The binder, a nanobody, covers a largely helical surface of a VapC family toxin from a type II toxin-antitoxin system of Tetrasphaera. Acidic, basic and nonpolar side chains all line this surface. All structures and changes in binding described here are computed, not measured.

Target sequence: MIIETSALVSILLDEPESVRLTRAVSTANRRWLSVANYVEASVVLQRRFGTARLADVDRLCTALQISIRSVTPRMGDLAVQAHVRYGQGSGHPAGLNFGDCFAYALAMDSGQPLLFVGRDFARTDVPAAAW

Starting binder: QVQLQESGGGLVQAGGSLRLSCTTSGLSTSRTVMSWFRQAPGEEREFVGAIKAGSGRTDYADSVKGRFTISRDNAKNTFYLQMNSLKTEDTAVYYCAAVSLNLSPRSGRPYYWGQGTQVTVSS

Modelled complex:
């Protein structure tokens, strides 16, 4: 299972879906997070709370046994292709942002389903994790 | 050290009710998601429901929704599974399990598990 920024932030901020997302992550056989989405989630917390909650991202990854994965050149190629096809400004209704393209790339490269909140990824060909 | 202990299992007739308890130690109430799972003989372990201890938010499997209720008593470090309108297919070993967002599990898996309690529903 690939976890991306929307799912991770929903758990961190205790959004209404956090209990269901925590179960989906905790029952998965593998739990991977792109380092790009780790940075993105950390910036979301930094902008809202300053440095006070930055440690929460690392604590959550440790508690949920989430492995932070590096971006390979192949994943870079996949992320560029994702932005061409589904990115903001492409004309496609998915409207993926920069960070979304790395989550897409890791999911496609690993063959693992993507755990996300919202509708943008649902409009792509990425396999969706049930939650 | 995290410890979970289930109690309250037993034999009950179909249509009856039973309340399971899970007593915990070593968990923070604000950062814990407590779950109930069940496993029938020869079956894979099945999610039943969960509660976030701090907020009281719950989630239930479709198979038990409307019949089962999870609650907590944070002062007693105890979580409950109230099972109503029991069916023979509810027969299983019931496990409480916890994810603590403040702790680092050693197993490579997020859950801390209890030992289980048997529930048997007779027709």
């Amino acid at each position: 299972m690939i976890i991306e920024t929307s799912a991770l932030v929903s758990i961190l901020l205790d959004e209404p879906e956090s209990v269901r997302l925590t179960r989906a992550v905790s029952t998965a056989n593998r739990r991977w997070l792109s380092v790009a989405n780790y940075v993105e989630a950390s910036v979301v917390l930094q902008r809202r709370f300053g440095t006070a909650r930055l440690a929460d991202v690392d604590r959550l990854c440790t508690a949920l046994q989430i492995s932070i994965r590096s971006v390979t050149p192949r994943m870079g190629d996949l992320a560029v292709q994702a932005h061409v096809r589904y990115g903001q400004g492409s004309g496609h209704p998915a409207g993926l942002n920069f960070g979304d393209c790395f989550a897409y790339a890791l999911a496609m490269d690993s063959g693992q389903p993507l755990l996300f909140v919202g509708r943008d990824f649902a409009r792509t060909d990425v396999p969706a994790a049930a939650w | 050290q995290v410890q979970l202990q289930e109690s309250g299992g037993g034999l009950v007739q179909a249509g009856g009710s039973l309340r399971l308890s899970c007593t915990t130690s070593g968990l923070s109430t604000s950062r814990t998601v407590m779950s109930w799972f069940r496993q029938a003989p020869g079956e894979e372990r099945e999610f039943v429901g969960a509660i976030k201890a701090g907020s009281g938010r719950t989630d239930y499997a479709d198979s038990v929704k409307g019949r089962f209720t999870i609650s907590r008593d944070n002062a007693k470090n105890t979580f409950y599974l109230q099972m109503n309108s029991l069916k023979t297919e509810d027969t299983a070993v019931y496990y409480c399990a916890a994810v603590s967002l403040n702790l680092s599990p050693r197993s490579g898996r997020p859950y801390y598990w209890g030992q289980g309690t048997q529930v048997t529903v007779s027709s």

Numbering is sequential along each chain rather than by an antibody scheme. Every mutation is made in the binder and compared with the incumbent, the best design so far.

## Mutant 1

Changing R to M at position 57 sharply reduces predicted target engagement. In CDR2, R57 forms a salt bridge and a backbone hydrogen bond with target D14 and rests against P16. Methionine offers neither polar interaction, but the mutant has no reliable pose, so the cause remains uncertain.

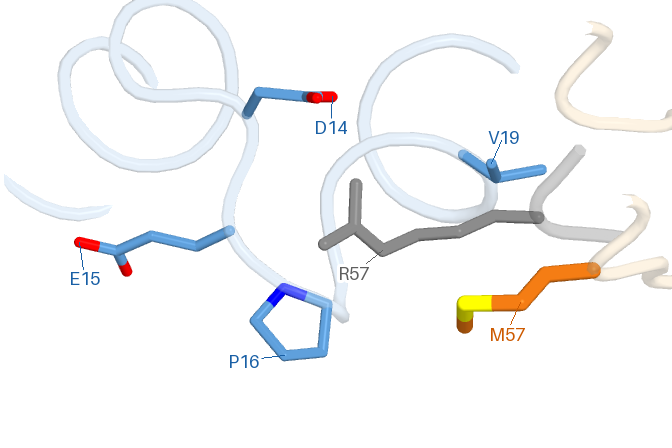
R to M at position 57 near target D14, E15 and P16, with the old side chain gray, the new one orange and target residues blue. The close-ups each come from a single predicted structure, whose polar contacts are dashed; the text goes by what most predictions agree on, which may be fewer bonds.

## Mutant 2

S to E at position 55 is predicted to lower affinity greatly. S55, in CDR2, only grazes target D14, and the mutant cannot be placed with confidence. Repulsion between neighboring carboxylates is a plausible cause.

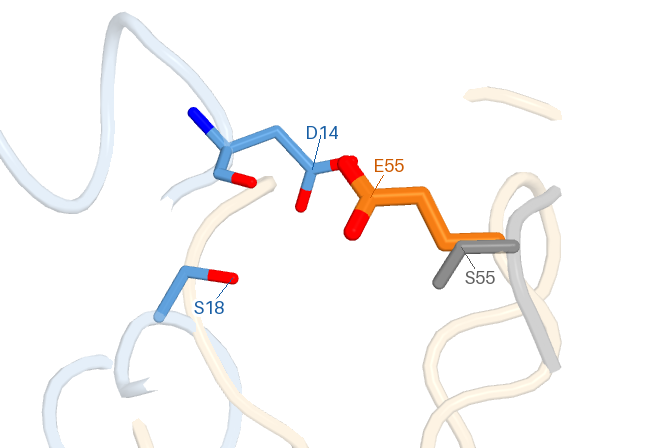
S to E at position 55, overlaid on the incumbent's pose, near target D14 and S18.

## Mutant 3

With Y to F at position 111, modelled binding declines steeply. Y111, in CDR3, lies against target S26 and T27. Removing its hydroxyl leaves no dependable pose, although no hydrogen bond from that group is evident to explain the loss.

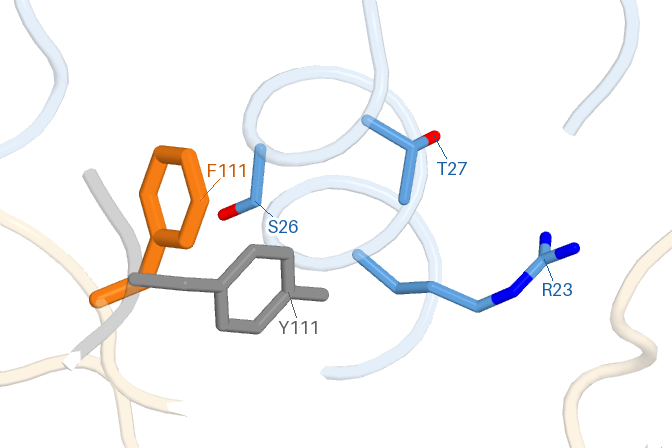
Y to F at position 111 beside target R23, S26 and T27.

## Mutant 4

For R to K at position 57, the computed result is a large loss relative to the incumbent. Lysine keeps the charge that pairs R57 with target D14, yet no convincing complex emerges. Positive charge alone appears insufficient here.

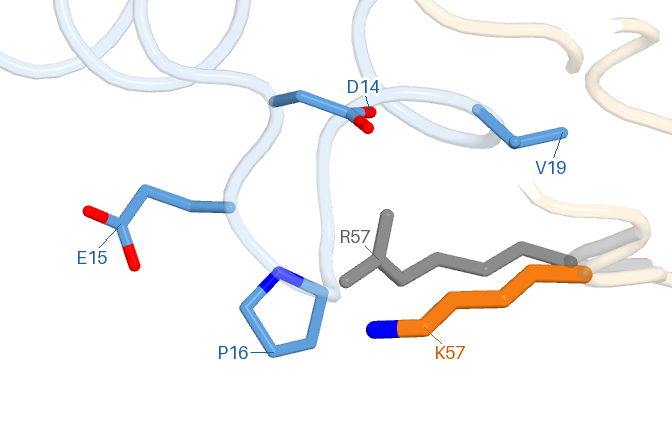
R to K at position 57, overlaid on the incumbent's pose, near target D14, E15 and P16.

## Mutant 5

If P to E at position 110 is tested, it is expected to fall far behind the incumbent. P110, in CDR3, sits against target S26, R31, L64 and Q65. The mutant's placement is uncertain, but partly burying a carboxylate beside L64 may cost more than target R31 can repay.

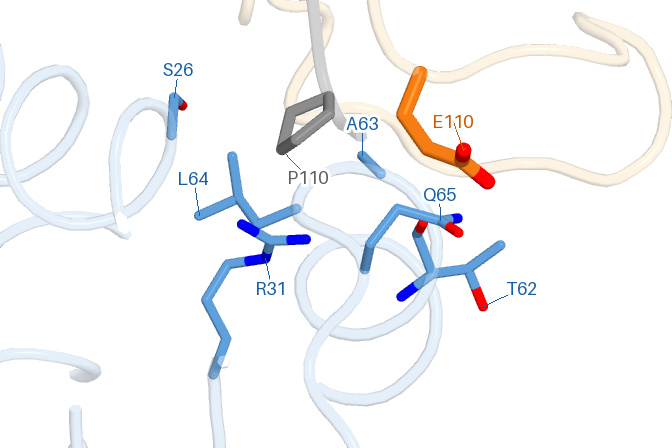
P to E at position 110, overlaid on the incumbent's pose, near target S26, R31, L64 and Q65.

## Mutant 6

Changing V to L at position 99 greatly weakens predicted engagement, and no trustworthy pose remains. V99, in CDR3, contacts target T22. Leucine is also nonpolar but branches farther from the backbone, a shape that may fit poorly against this helix.

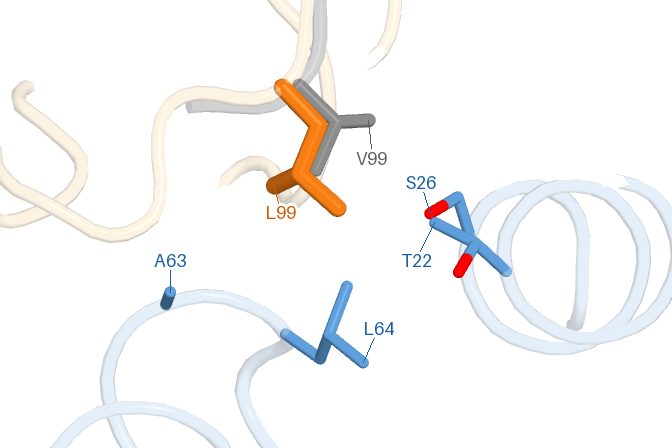
V to L at position 99 near target T22, S26 and L64.

## Mutant 7

L to F at position 103 is strongly affinity-reducing in the prediction. L103, in CDR3, merely brushes target A63, and the mutant has no settled binding mode. So marginal a contact does not explain the loss.

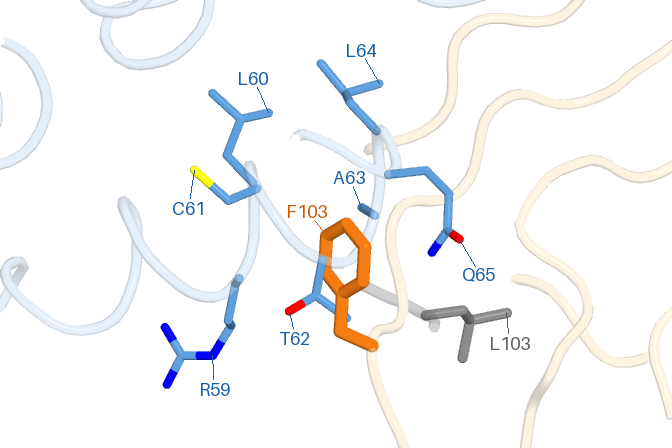
L to F at position 103, overlaid on the incumbent's pose, near target R59, T62 and A63.

## Mutant 8

With R to Y at position 57, modelled binding improves, and this mutant becomes the incumbent. Y57 gives up the polar bonds to target D14 and lies against E15 and P16. Since methionine and lysine fare poorly, a flat group against this loop may matter more than charge.

Elsewhere, binder S55 gains a hydrogen bond to target D14, L101 reaches target I11, and S104 meets target A63. Binder F37, P105 and P110 lose contact with target T27, Q65 and R31, respectively.

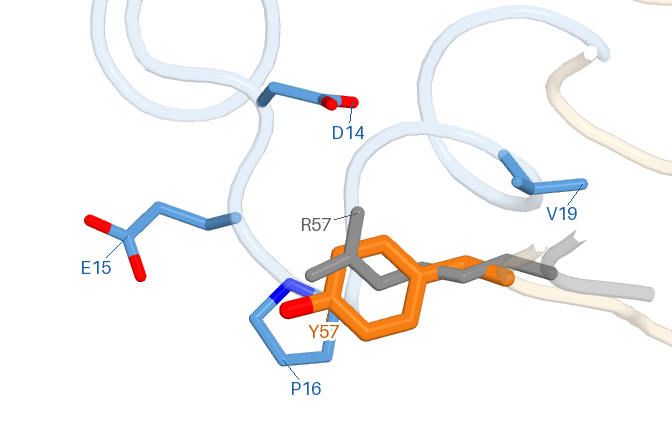
R to Y at position 57 beside target D14, E15 and P16.

## Mutant 9

For G to S at position 108, computed binding suffers a large loss, with no credible pose. In the incumbent, the backbone of this CDR3 glycine hydrogen-bonds to target Q65. A side chain may disfavor the loop conformation behind that bond.

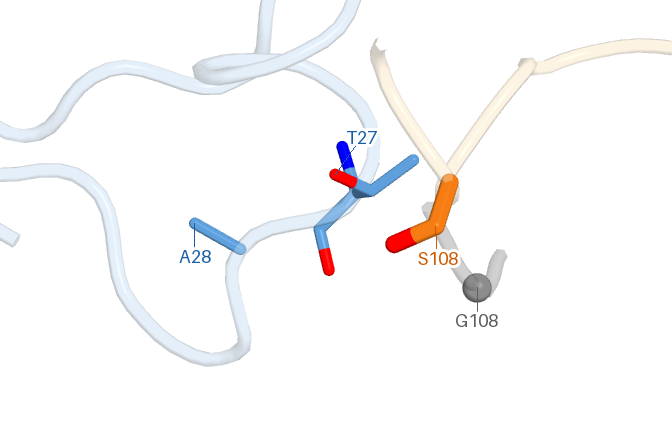
G to S at position 108, overlaid on the incumbent's pose, with target T27 and A28.

## Mutant 10

P to L at position 110 is expected to come out ahead of the incumbent, and it is carried forward. L110 keeps proline's contacts with target S26, L64 and Q65 and recovers the one with target R31, while binder S104 leaves target A63. A longer nonpolar side chain probably fills this site better, without the charge that glutamate brings.

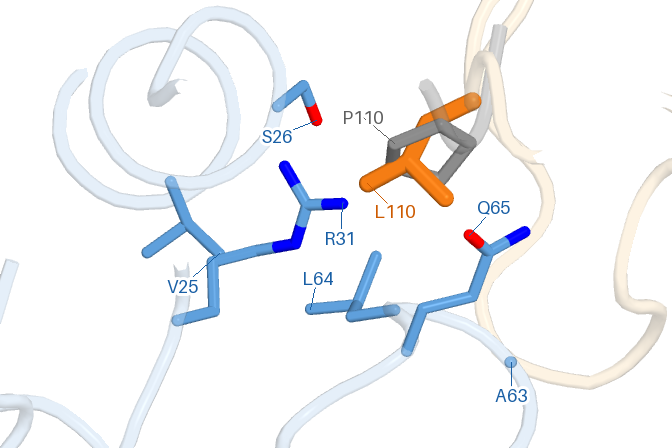
P to L at position 110 among target S26, R31, L64 and Q65.

## Mutant 11

Changing N to L at position 102 sharply lowers predicted engagement. N102, in CDR3, makes only glancing contact with target R59 and A63, and the mutant's pose is unresolved. These contacts do not account for the result.

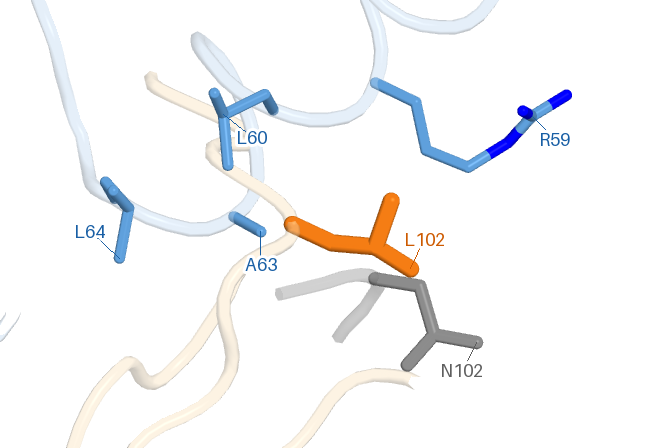
N to L at position 102, overlaid on the incumbent's pose, near target R59 and A63.

## Mutant 12

L to I at position 101 is predicted to reduce affinity severely, leaving no reliable complex. L101, in CDR3, nestles among target I11, L60 and L64. Isoleucine has the same volume but branches earlier, so this hydrophobic patch appears to select for shape.

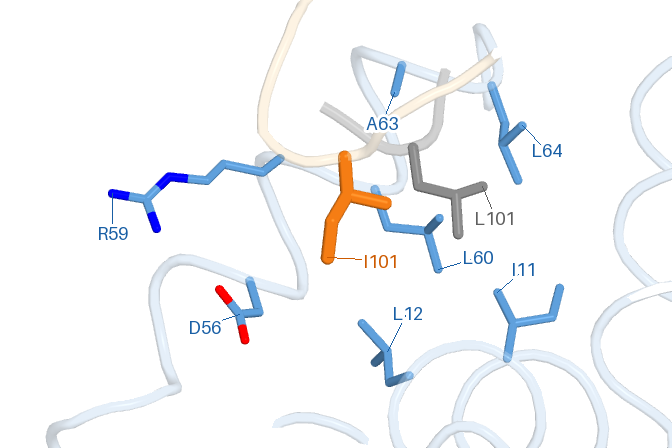
L to I at position 101 among target I11, L60 and L64.

## Mutant 13

With Y to W at position 57, modelled binding drops steeply and the pose becomes uncertain. Y57 rests on target E15 and P16. Tryptophan is also flat, but may be too broad for the space beside this loop.

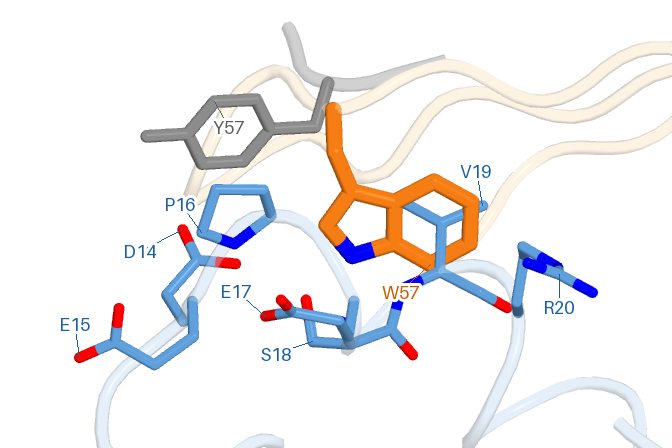
Y to W at position 57, overlaid on the incumbent's pose, near target D14, E15 and P16.

## Mutant 14

For Y to L at position 111, the computed outcome is a large loss, with no dependable placement. Leucine removes the phenol that meets target S26 and T27. Together with the phenylalanine mutant, this suggests that hydrophobicity alone cannot replace tyrosine.

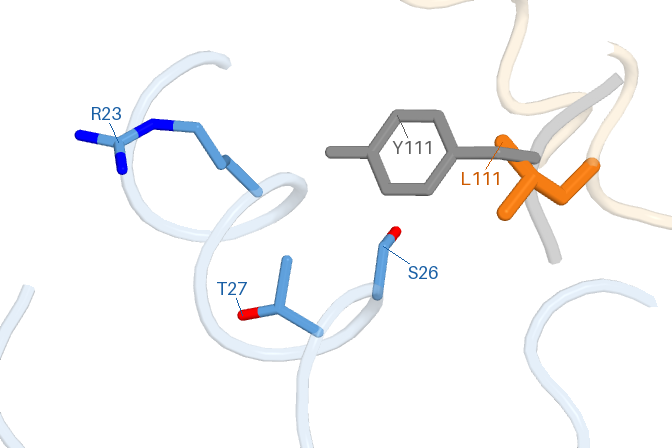
Y to L at position 111, overlaid on the incumbent's pose, near target R23, S26 and T27.

## Mutant 15

K to R at position 52 should bind better than the incumbent, according to the prediction, and replaces it. In CDR2, K52 lies against target D14 and forms a salt bridge with it. R52 retains both interactions and adds hydrogen bonds to target S18 and the I11 backbone, probably because its guanidinium can serve several acceptors at once.

Binder S55 and S107 also gain backbone hydrogen bonds with target D14 and Q65, respectively, and Y57 now touches D14.

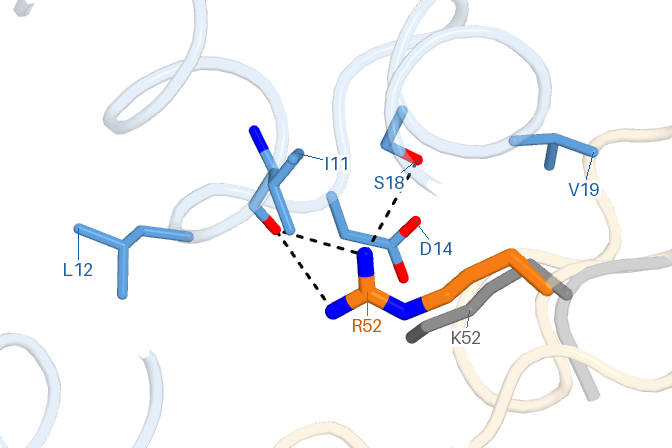
K to R at position 52 among target I11, D14 and S18.

## Mutant 16

Changing V to I at position 99 leaves predicted engagement comparable, and the incumbent stays. I99 contacts target T22 as valine does. Binder P105 gains contact with target A63, but Y57 leaves target D14, S104 leaves target T62, and binder D59 loses its salt bridge to target R23. Valine and isoleucine, unlike leucine, branch at the beta carbon, which may explain why both are tolerated.

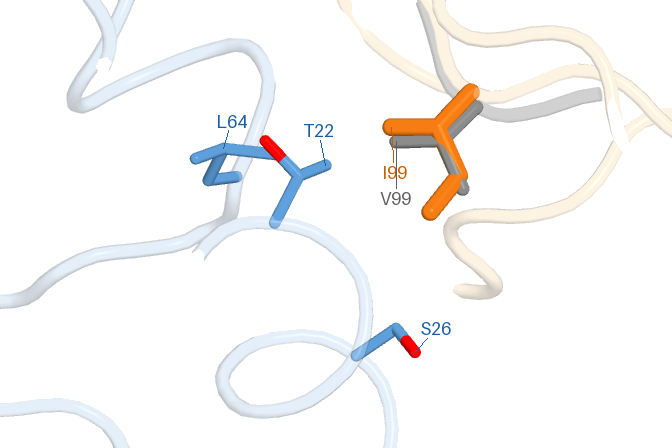
V to I at position 99 near target T22, S26 and L64.

## The design and its interface

The best design carries R to Y at position 57, P to L at position 110 and K to R at position 52. Its predicted binding is far better than that of the starting binder, and its interface is modelled with confidence.

Final binder: QVQLQESGGGLVQAGGSLRLSCTTSGLSTSRTVMSWFRQAPGEEREFVGAIRAGSGYTDYADSVKGRFTISRDNAKNTFYLQMNSLKTEDTAVYYCAAVSLNLSPRSGRLYYWGQGTQVTVSS

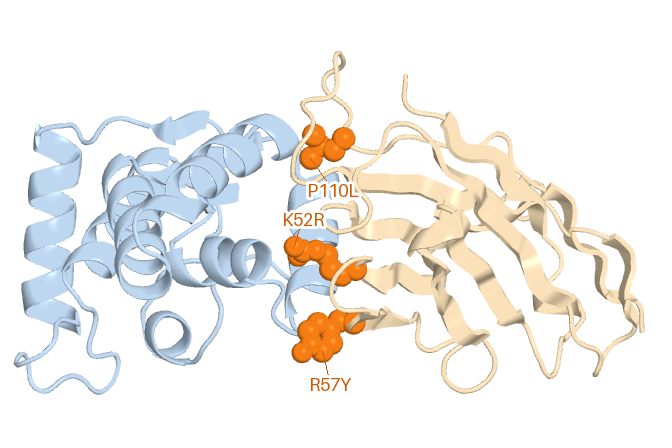
The whole final complex, with the target pale blue, the binder pale orange and side chains that differ from the start as orange spheres.

Around target D14, the predictions favor a hydrogen-bonding arginine at binder position 52, a small polar serine at 55, and tyrosine at 57 against target E15 and P16. In CDR3 they favor leucine at 101 for target I11, L60 and L64, and leucine at 110 for target S26, R31, L64 and Q65. They also favor a beta-branched nonpolar residue at 99 against target T22, glycine at 108, and tyrosine at 111 against target S26.

Binder R31 and D59 form salt bridges with target D56 and R23, respectively, while binder V33 and F47 rest on target T22 and R23. These binder positions are untested.

The predictions disfavor glutamate at 55 or 110, and methionine, lysine or tryptophan at 57. They also caution against seemingly mild swaps: leucine at 99 or 102, isoleucine at 101, phenylalanine at 103, serine at 108, and phenylalanine or leucine at 111.